# Designing a minibinder against a Streptomyces AAA domain

This site posed a problem of mixed chemistry. Its strands offered backbone hydrogen bonds and hydrophobic side chains, while neighboring helices set aromatic residues among charged ones. A binder had to bury nonpolar surface without leaving polar groups stranded.

The target was an AAA domain-containing protein from Streptomyces, possibly a single domain of it: MPGTPTAFDELLRETLPRRPYVIVCDEAQQYRRENFEFLRKLWDTCDPKPAIVFVGGREAYETLESDPALASRIYIRLEILAMTEDEVLKAVPDSHPVWRGVDEALLKRVDDQYALGSFRKWVRVTKHVLKGMEYFKADKVDDRVVGWALKRC

The starting design was a 73-residue minibinder with two strands and two helices: DVYVSHMPLNLEHLKEVLDKKMKESGGKEPPVISVFVEIEEEDEEDLTEEEKKEEDQLLISFVLANLMLRLSQ

Folding the sequences together gives this model.
């Protein structure tokens, strides 16, 4: 488990002034106002400015929007529910190396038969594909591995 | 959880895209803080804590890859 925000806060303070990094904050619905205040102050004092990306469900979005001081600092707001078919073909190969170079027809098969653009389902099938690759001692994802993985979803 | 650029999957590209969007706004905009809204987790059963962490790591990778695609238009 990652440490508490306090431990990460101290690491961030020592690291960020020296590097232009991206900070990804997942499960943002769990963040308290004090964590947001820390991030605001950190942003204000850093040069160059880091990019901060909050990731979370609808509750995180509502939490961030309910605080006027924080909401005024949100620069880009995106709601991502599911990938379109085109997004699957373009983004899945960049999401995990196992899908790199895999035939588009096979990606479409996974998406049409199971995932339907869902991030959670793509993660689930990816886990089974990795296990199937190990089981069959395969070097690349093929129809056999995909079929095996889909049966376990 | 907070991740600092130790997830090398396209994080440098993400930074570039975000910096570009900030410059296109004329530099007068608030600091960059982006929000994703992700729909629902469903299977919380039958997974160990380590398996849940691995799923979350994979999930972040898929989400970030899609973010970069959408921001690149």

All structures here were predicted, and every effect came from a model's rating of the interface, with nothing measured. Each step mutated the baseline, meaning the best design so far. Mutations came in groups, so individual effects could only be inferred.

## The binder's strands

V32I/S34D/E55D left predicted binding about the same. In the binder's second strand, Ile32 reached the target's Phe54, Arg73 and Ile74, where valine had made only glancing contact. Asp34 formed a salt bridge with target Arg77, and Asp55, in the second helix, kept the one to target Lys127. The extra contacts brought no net benefit, and the baseline stayed.

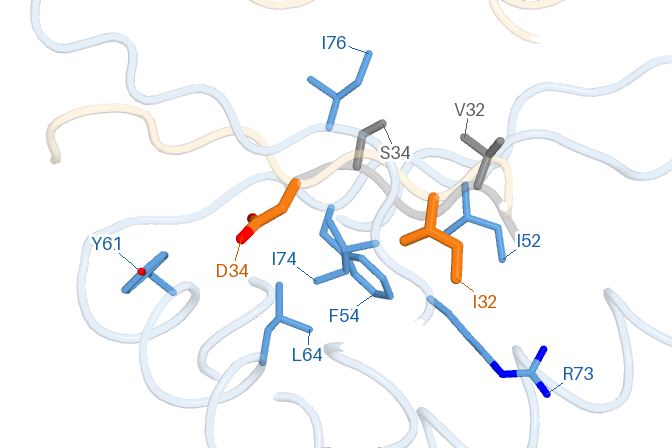
V32I and S34D near target Phe54, Arg73, Ile74 and Ile76, with old side chains gray, new ones orange and target residues blue. These views use one predicted model apiece and draw its polar contacts as dashes; a bond that most other predictions lack is treated as absent in the text.

V2T/E38D/K53R also ranked level with the baseline. In the first strand, the more polar Thr2 still touched target Phe8 but lost valine's packing on Cys25 and Tyr31. The loop residue Asp38 gained backbone pairing with target Ile80, while binder position 53 had no lasting contact as lysine or arginine. These mutations were not kept.

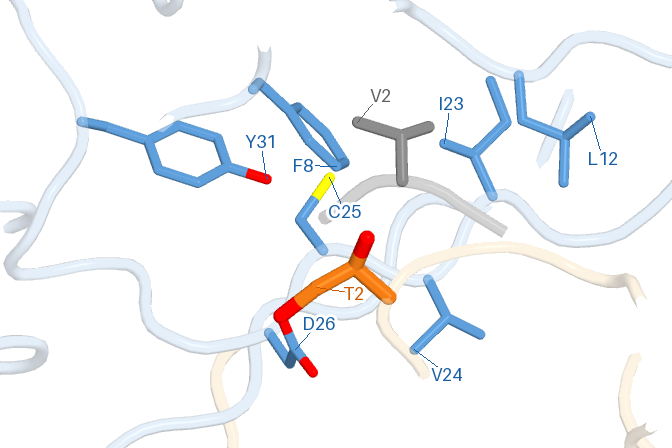
V2T beside target Phe8, Cys25 and Tyr31.

## The helices and their neighbors

L18F/V35I/F62Y was predicted to weaken binding. Phe62, on the binder's second helix, had sat among target Val92, Ser95, Phe119, Trp122, Val123 and Thr126. Tyrosine hydrogen-bonded to target Trp99 and Thr126 but lost Phe119, perhaps a poor trade in a largely nonpolar pocket. In the first helix, Phe18 moved from target Ala51 to Trp43 and Lys49, and the strand residue Ile35 picked up target Val53 and Leu78.

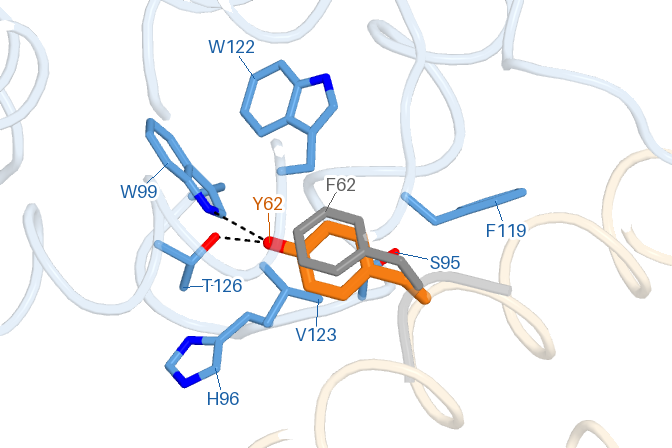
F62Y among target Trp99, Phe119, Trp122 and Thr126.

With S5E/K15L/E55S, the ranking barely moved and the baseline stood. In the binder's first helix, Leu15 touched target Pro20 in place of lysine's Tyr21, Val22 and Ala51. The loop residue Glu5 kept its backbone pairing with target Val22. Ser55 reduced the salt bridge with target Lys127 to a hydrogen bond, suggesting that this charge pair was dispensable.

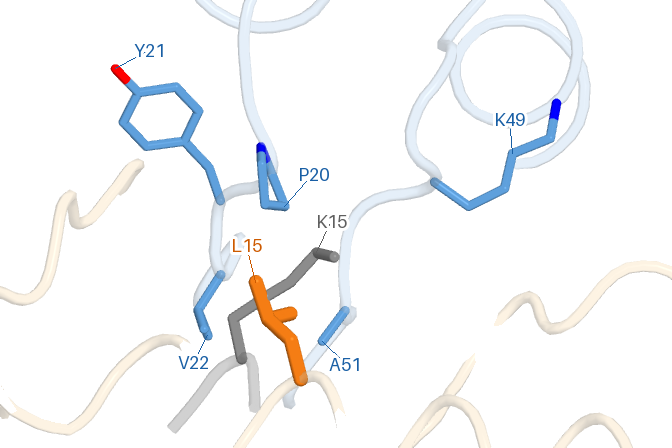
K15L near target Pro20, Tyr21, Val22 and Ala51.

L18M/L59I/L71P was computed to be strongly unfavorable, and the model could not place the binder reliably. The original leucines had rested on target Ala51 (binder position 18), Phe119 and Val123 (59), and Ile76 and Leu78 (71). Proline lacks a backbone NH and may have disrupted the end of the second helix, though β-branched isoleucine is also a poorer helix former than leucine.

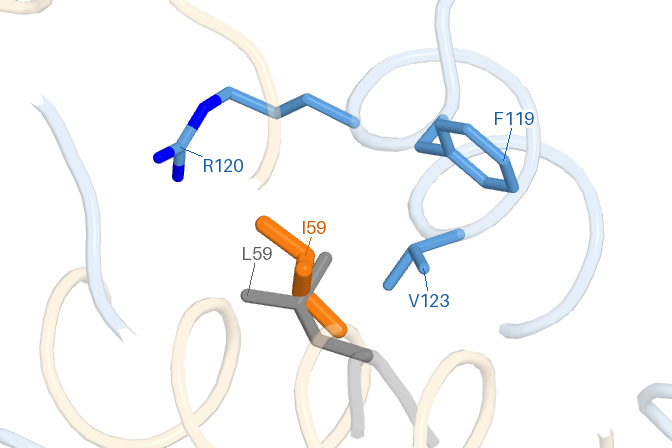
L59I with target Phe119, Arg120 and Val123.

The model judged V37T/F62M/R70E less likely to bind. On the second helix, Glu70 replaced arginine's salt bridge to target Glu87 with a like-charge approach, and Met62 lost the ring's contacts with target Val92 and Thr126. Either could have outweighed the hydrogen bonds that the strand residue Thr37 gained to the backbone of target Gly56 and Ile80.

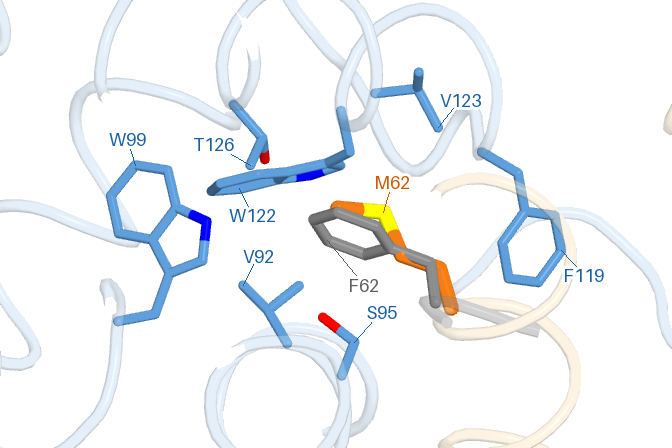
F62M among target Val92, Phe119, Trp122 and Thr126.

## Strand pairing and the rim of the site

V2L/M22H/I33V made no appreciable difference to predicted binding and was not carried forward. In the second strand, Val33 paired with the backbone of target Ile52 and Phe54 and packed on Val53 and Ile76, a closer engagement than isoleucine's. Leu2 traded valine's contacts for target Phe38, and His22, in the first helix, stayed against target Tyr75 but lost a backbone hydrogen bond.

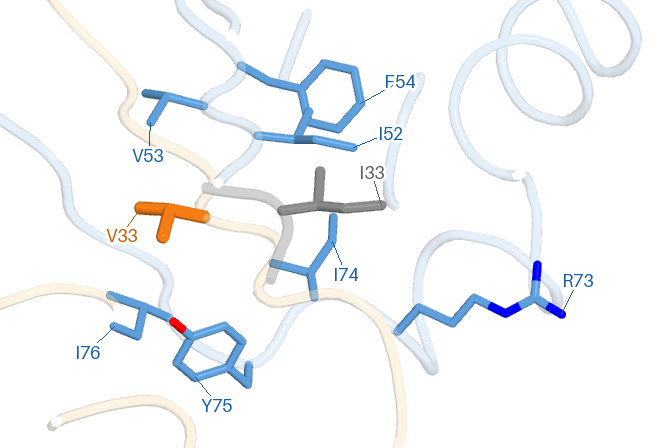
I33V beside target Ile52, Val53, Phe54 and Ile76.

V2M/A65H/R70W ranked far lower, with no dependable complex to inspect. On the second helix, small Ala65 had fitted against target Asp94 and Ser95, and Arg70 had paired with target Glu87. Crowding by histidine or loss of that charge pair seemed likelier causes than Met2, since binder position 2 had already tolerated threonine and leucine.

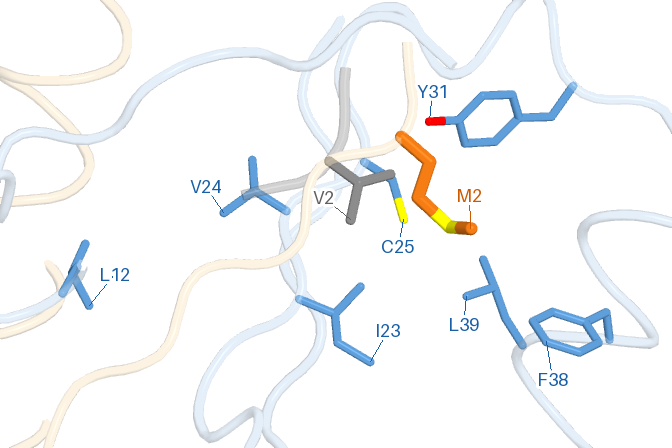
V2M near target Ile23, Cys25, Tyr31 and Phe38.

D1N/E41D/E55Q was computed to be neutral, so the baseline held. Asn1 removed the like-charge approach to target Asp26 while keeping backbone pairing with it. The loop residue Asp41 had no persistent partner, and Gln55 hydrogen-bonded to target Lys127 without a salt bridge. Neither change in charge appeared to matter much.

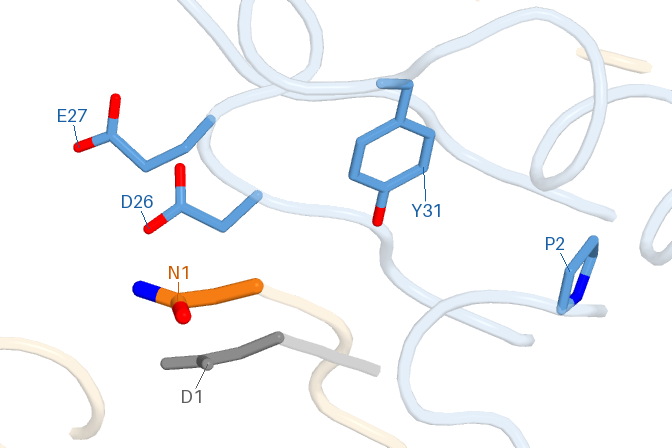
D1N beside target Asp26, Glu27 and Tyr31.

V4A/L58Y/R70F was predicted to bind much worse, and no convincing docked structure emerged. Binder Val4 had only grazed target Val22, but Leu58, on the second helix, had packed against target His96, Val123 and Lys127, where tyrosine may have been too bulky. Phe70, like the earlier replacements there, could not form a salt bridge with target Glu87.

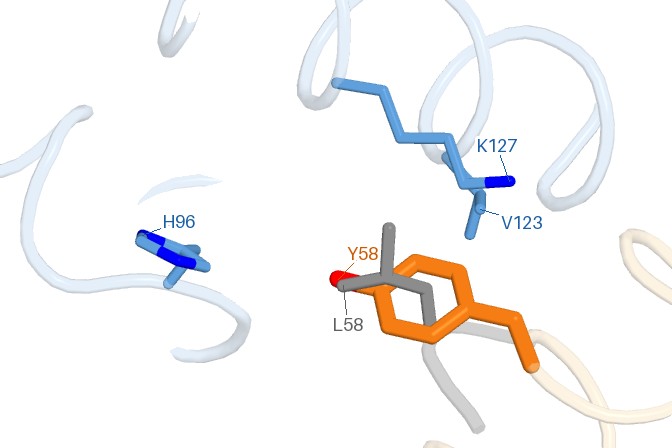
L58Y with target His96, Val123 and Lys127.

## The entry to the second strand

H13R/P30S/V32I was predicted to strengthen binding, and all three mutations entered the baseline. In the first helix, Arg13 formed a salt bridge with target Asp94, where histidine had lacked a regular partner. The loop residue Ser30 gave up proline's packing on target Arg73 for a backbone hydrogen bond to Trp43 and contact with Ala51. Ile32 settled among target Trp43, Ile52, Phe54, Arg73 and Ile74. V32I had already appeared in a neutral step, so the gain may have depended on its new companions.

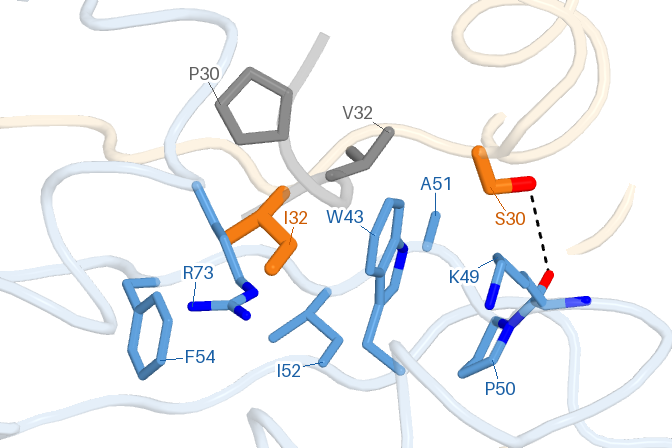
V32I and P30S near target Trp43, Ala51, Ile52, Phe54 and Arg73.

## Side-chain size in the helices and second strand

Against this new baseline, L18F/V37M/F62I ranked lower. Ile62 reached target Met83 but lost Val92, Val123 and Thr126, suggesting that a branched chain filled the pocket less well than a flat ring. Met37 kept its backbone pairing with target Gly56 but shifted its packing from Phe119 to Ile80. Phe18 rested on target Ala51, and having appeared in an earlier unfavorable step, it also remained a suspect.

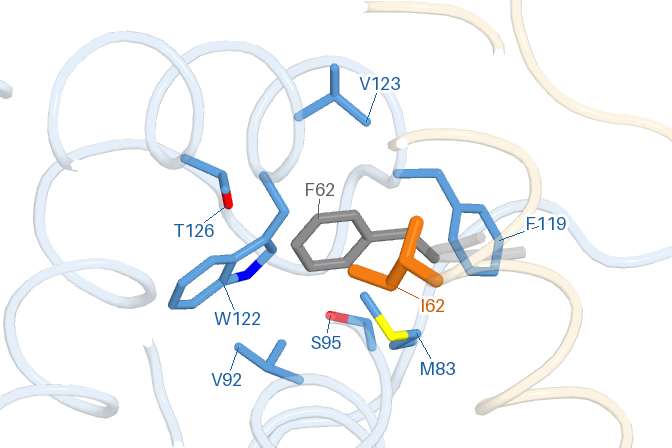
F62I among target Met83, Val92, Phe119, Val123 and Thr126.

L9T/S34W/L71F was computed to be unfavorable. Trp34 kept serine's backbone pairing with target Ile76 and Leu78 and added packing on Phe54, Tyr61 and Leu64, while Phe71 met target Leu78 more firmly than leucine had. The loop residue Thr9 lost a faint contact with target Asp94 and Ser95, and binder Pro8 left target His96. These contacts did not clearly explain the drop.

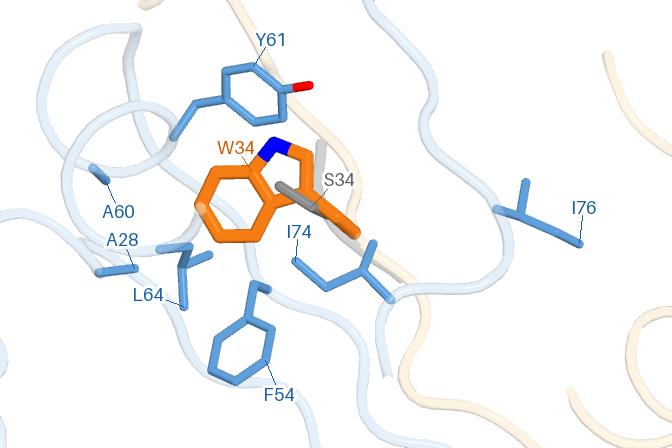
S34W near target Phe54, Tyr61, Leu64 and Ile74.

Predicted binding also weakened with K15M/I33V/V35A. In the second strand, Ala35 lost valine's packing on target Ile80 and its backbone pairing with Gly56, whereas Val33 kept isoleucine's contacts. Met15 held target Ala51 but exchanged Tyr21 and Val22 for Pro20. Since isoleucine at binder position 35 had also accompanied a decline, valine may have been the best size there.

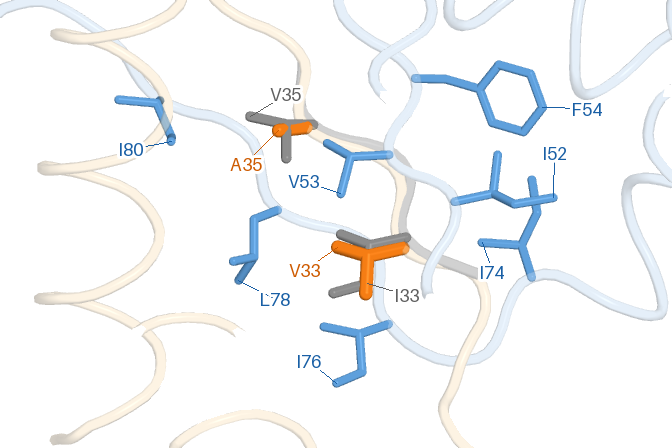
I33V and V35A along target Ile52, Phe54, Ile76, Leu78 and Ile80.

H6N/I33V/L58M ranked higher and became the baseline. Met58 retained leucine's contacts with target His96, Val123 and Thr126 and added Lys127, so its flexible chain may have fitted where tyrosine's rigid ring had not. Val33 added target Val53, and binder loop position 6 stayed clear of the target. I33V had now accompanied neutral, unfavorable and favorable steps, so it could not take the credit alone.

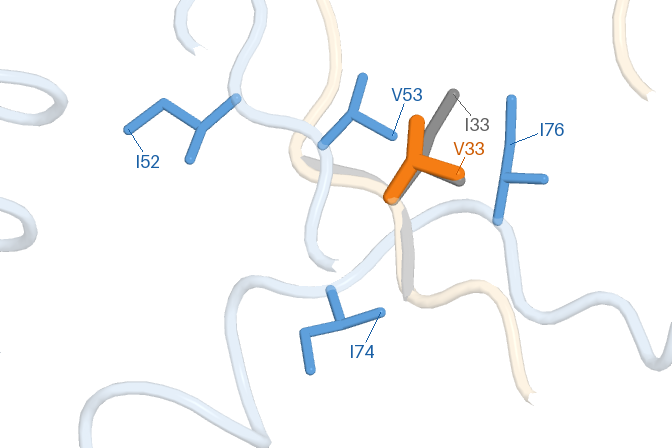
I33V beside target Ile52, Val53, Ile74 and Ile76.

## The loops and the far end of the second helix

E29K/V63I/L67I was less likely to bind, by the model. The loop residue Glu29 had lain against target Lys49, but lysine moved to Tyr75, possibly repelled, and binder Ser30 lost its hydrogen bond to target Trp43. Ile63 kept target Phe119 and added Val55, while Ile67 kept Leu78. With that packing preserved, the charge reversal or the added β-branching at helix position 67 offered plausible explanations.

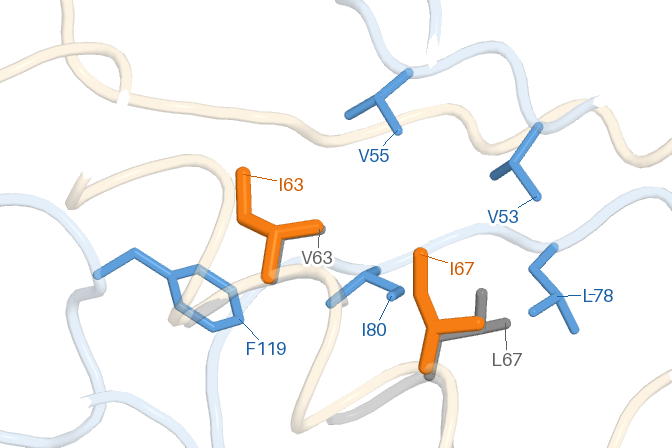
V63I and L67I near target Val55, Leu78 and Phe119.

For L11F/E42V/L71D, the model predicted much weaker binding. In the first helix, Phe11 only brushed target Val22 and Val24, as leucine had. The loop residue Val42 kept target Arg120 and added Arg124, but put a nonpolar group where an acid had complemented them. Asp71 lost a light contact with target Ile76 and brought charge near a hydrophobic strand. The contact changes alone hardly explained so large a fall.

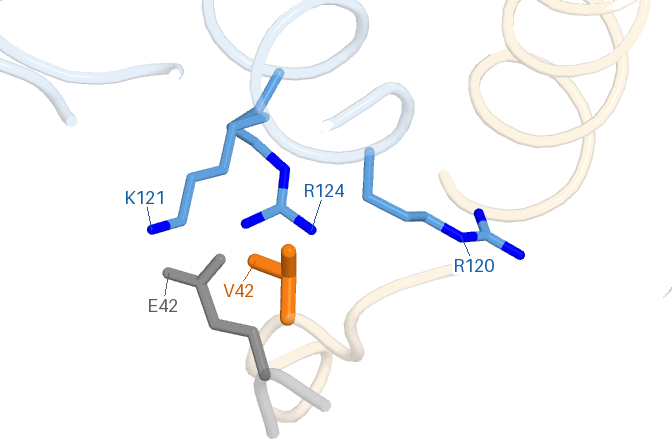
E42V beside target Arg120, Lys121 and Arg124.

## The resulting interface

The best design combined H13R/P30S/V32I with H6N/I33V/L58M. It ranked far higher than the start, and its modelled interface was confident.

Its sequence was: DVYVSNMPLNLERLKEVLDKKMKESGGKESPIVSVFVEIEEEDEEDLTEEEKKEEDQMLISFVLANLMLRLSQ

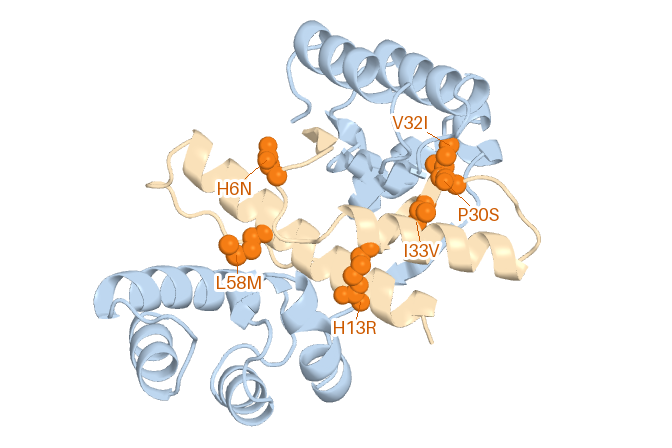
The final complex, with the target pale blue, the binder pale orange and side chains that differ from the start as orange spheres.

## What this target wants from a binder

The predictions favored a binder strand, positions 31 to 37, paired through its backbone with target Ile52 to Gly56 on one side and Tyr75 to Ile80 on the other. Compact β-branched residues suited it: isoleucine at 32 and valine at 33, 35 and 37, with serine at 30 and 34. The short first strand added backbone pairing with target Val24 and Asp26.

On the second helix, the predictions favored phenylalanine at 62, in the pocket around target Phe119 and Trp122, as tyrosine, methionine and isoleucine all came with lower rankings. The preferred neighbors were flexible methionine at 58, leucine at 59 and small alanine at 65. Favored charges were binder Arg70 opposite target Glu87 and binder Arg13 opposite target Asp94, while positions 1 and 55 tolerated neutral polar residues.

The model's results argued against replacing Arg70 or Leu71, adding bulky rings at 34, 58 or 65, and removing the acids at 29 and 42 beside basic target residues. Each warning rested on grouped mutations, and none was tested alone. Extra contacts by themselves were an unreliable guide to predicted binding.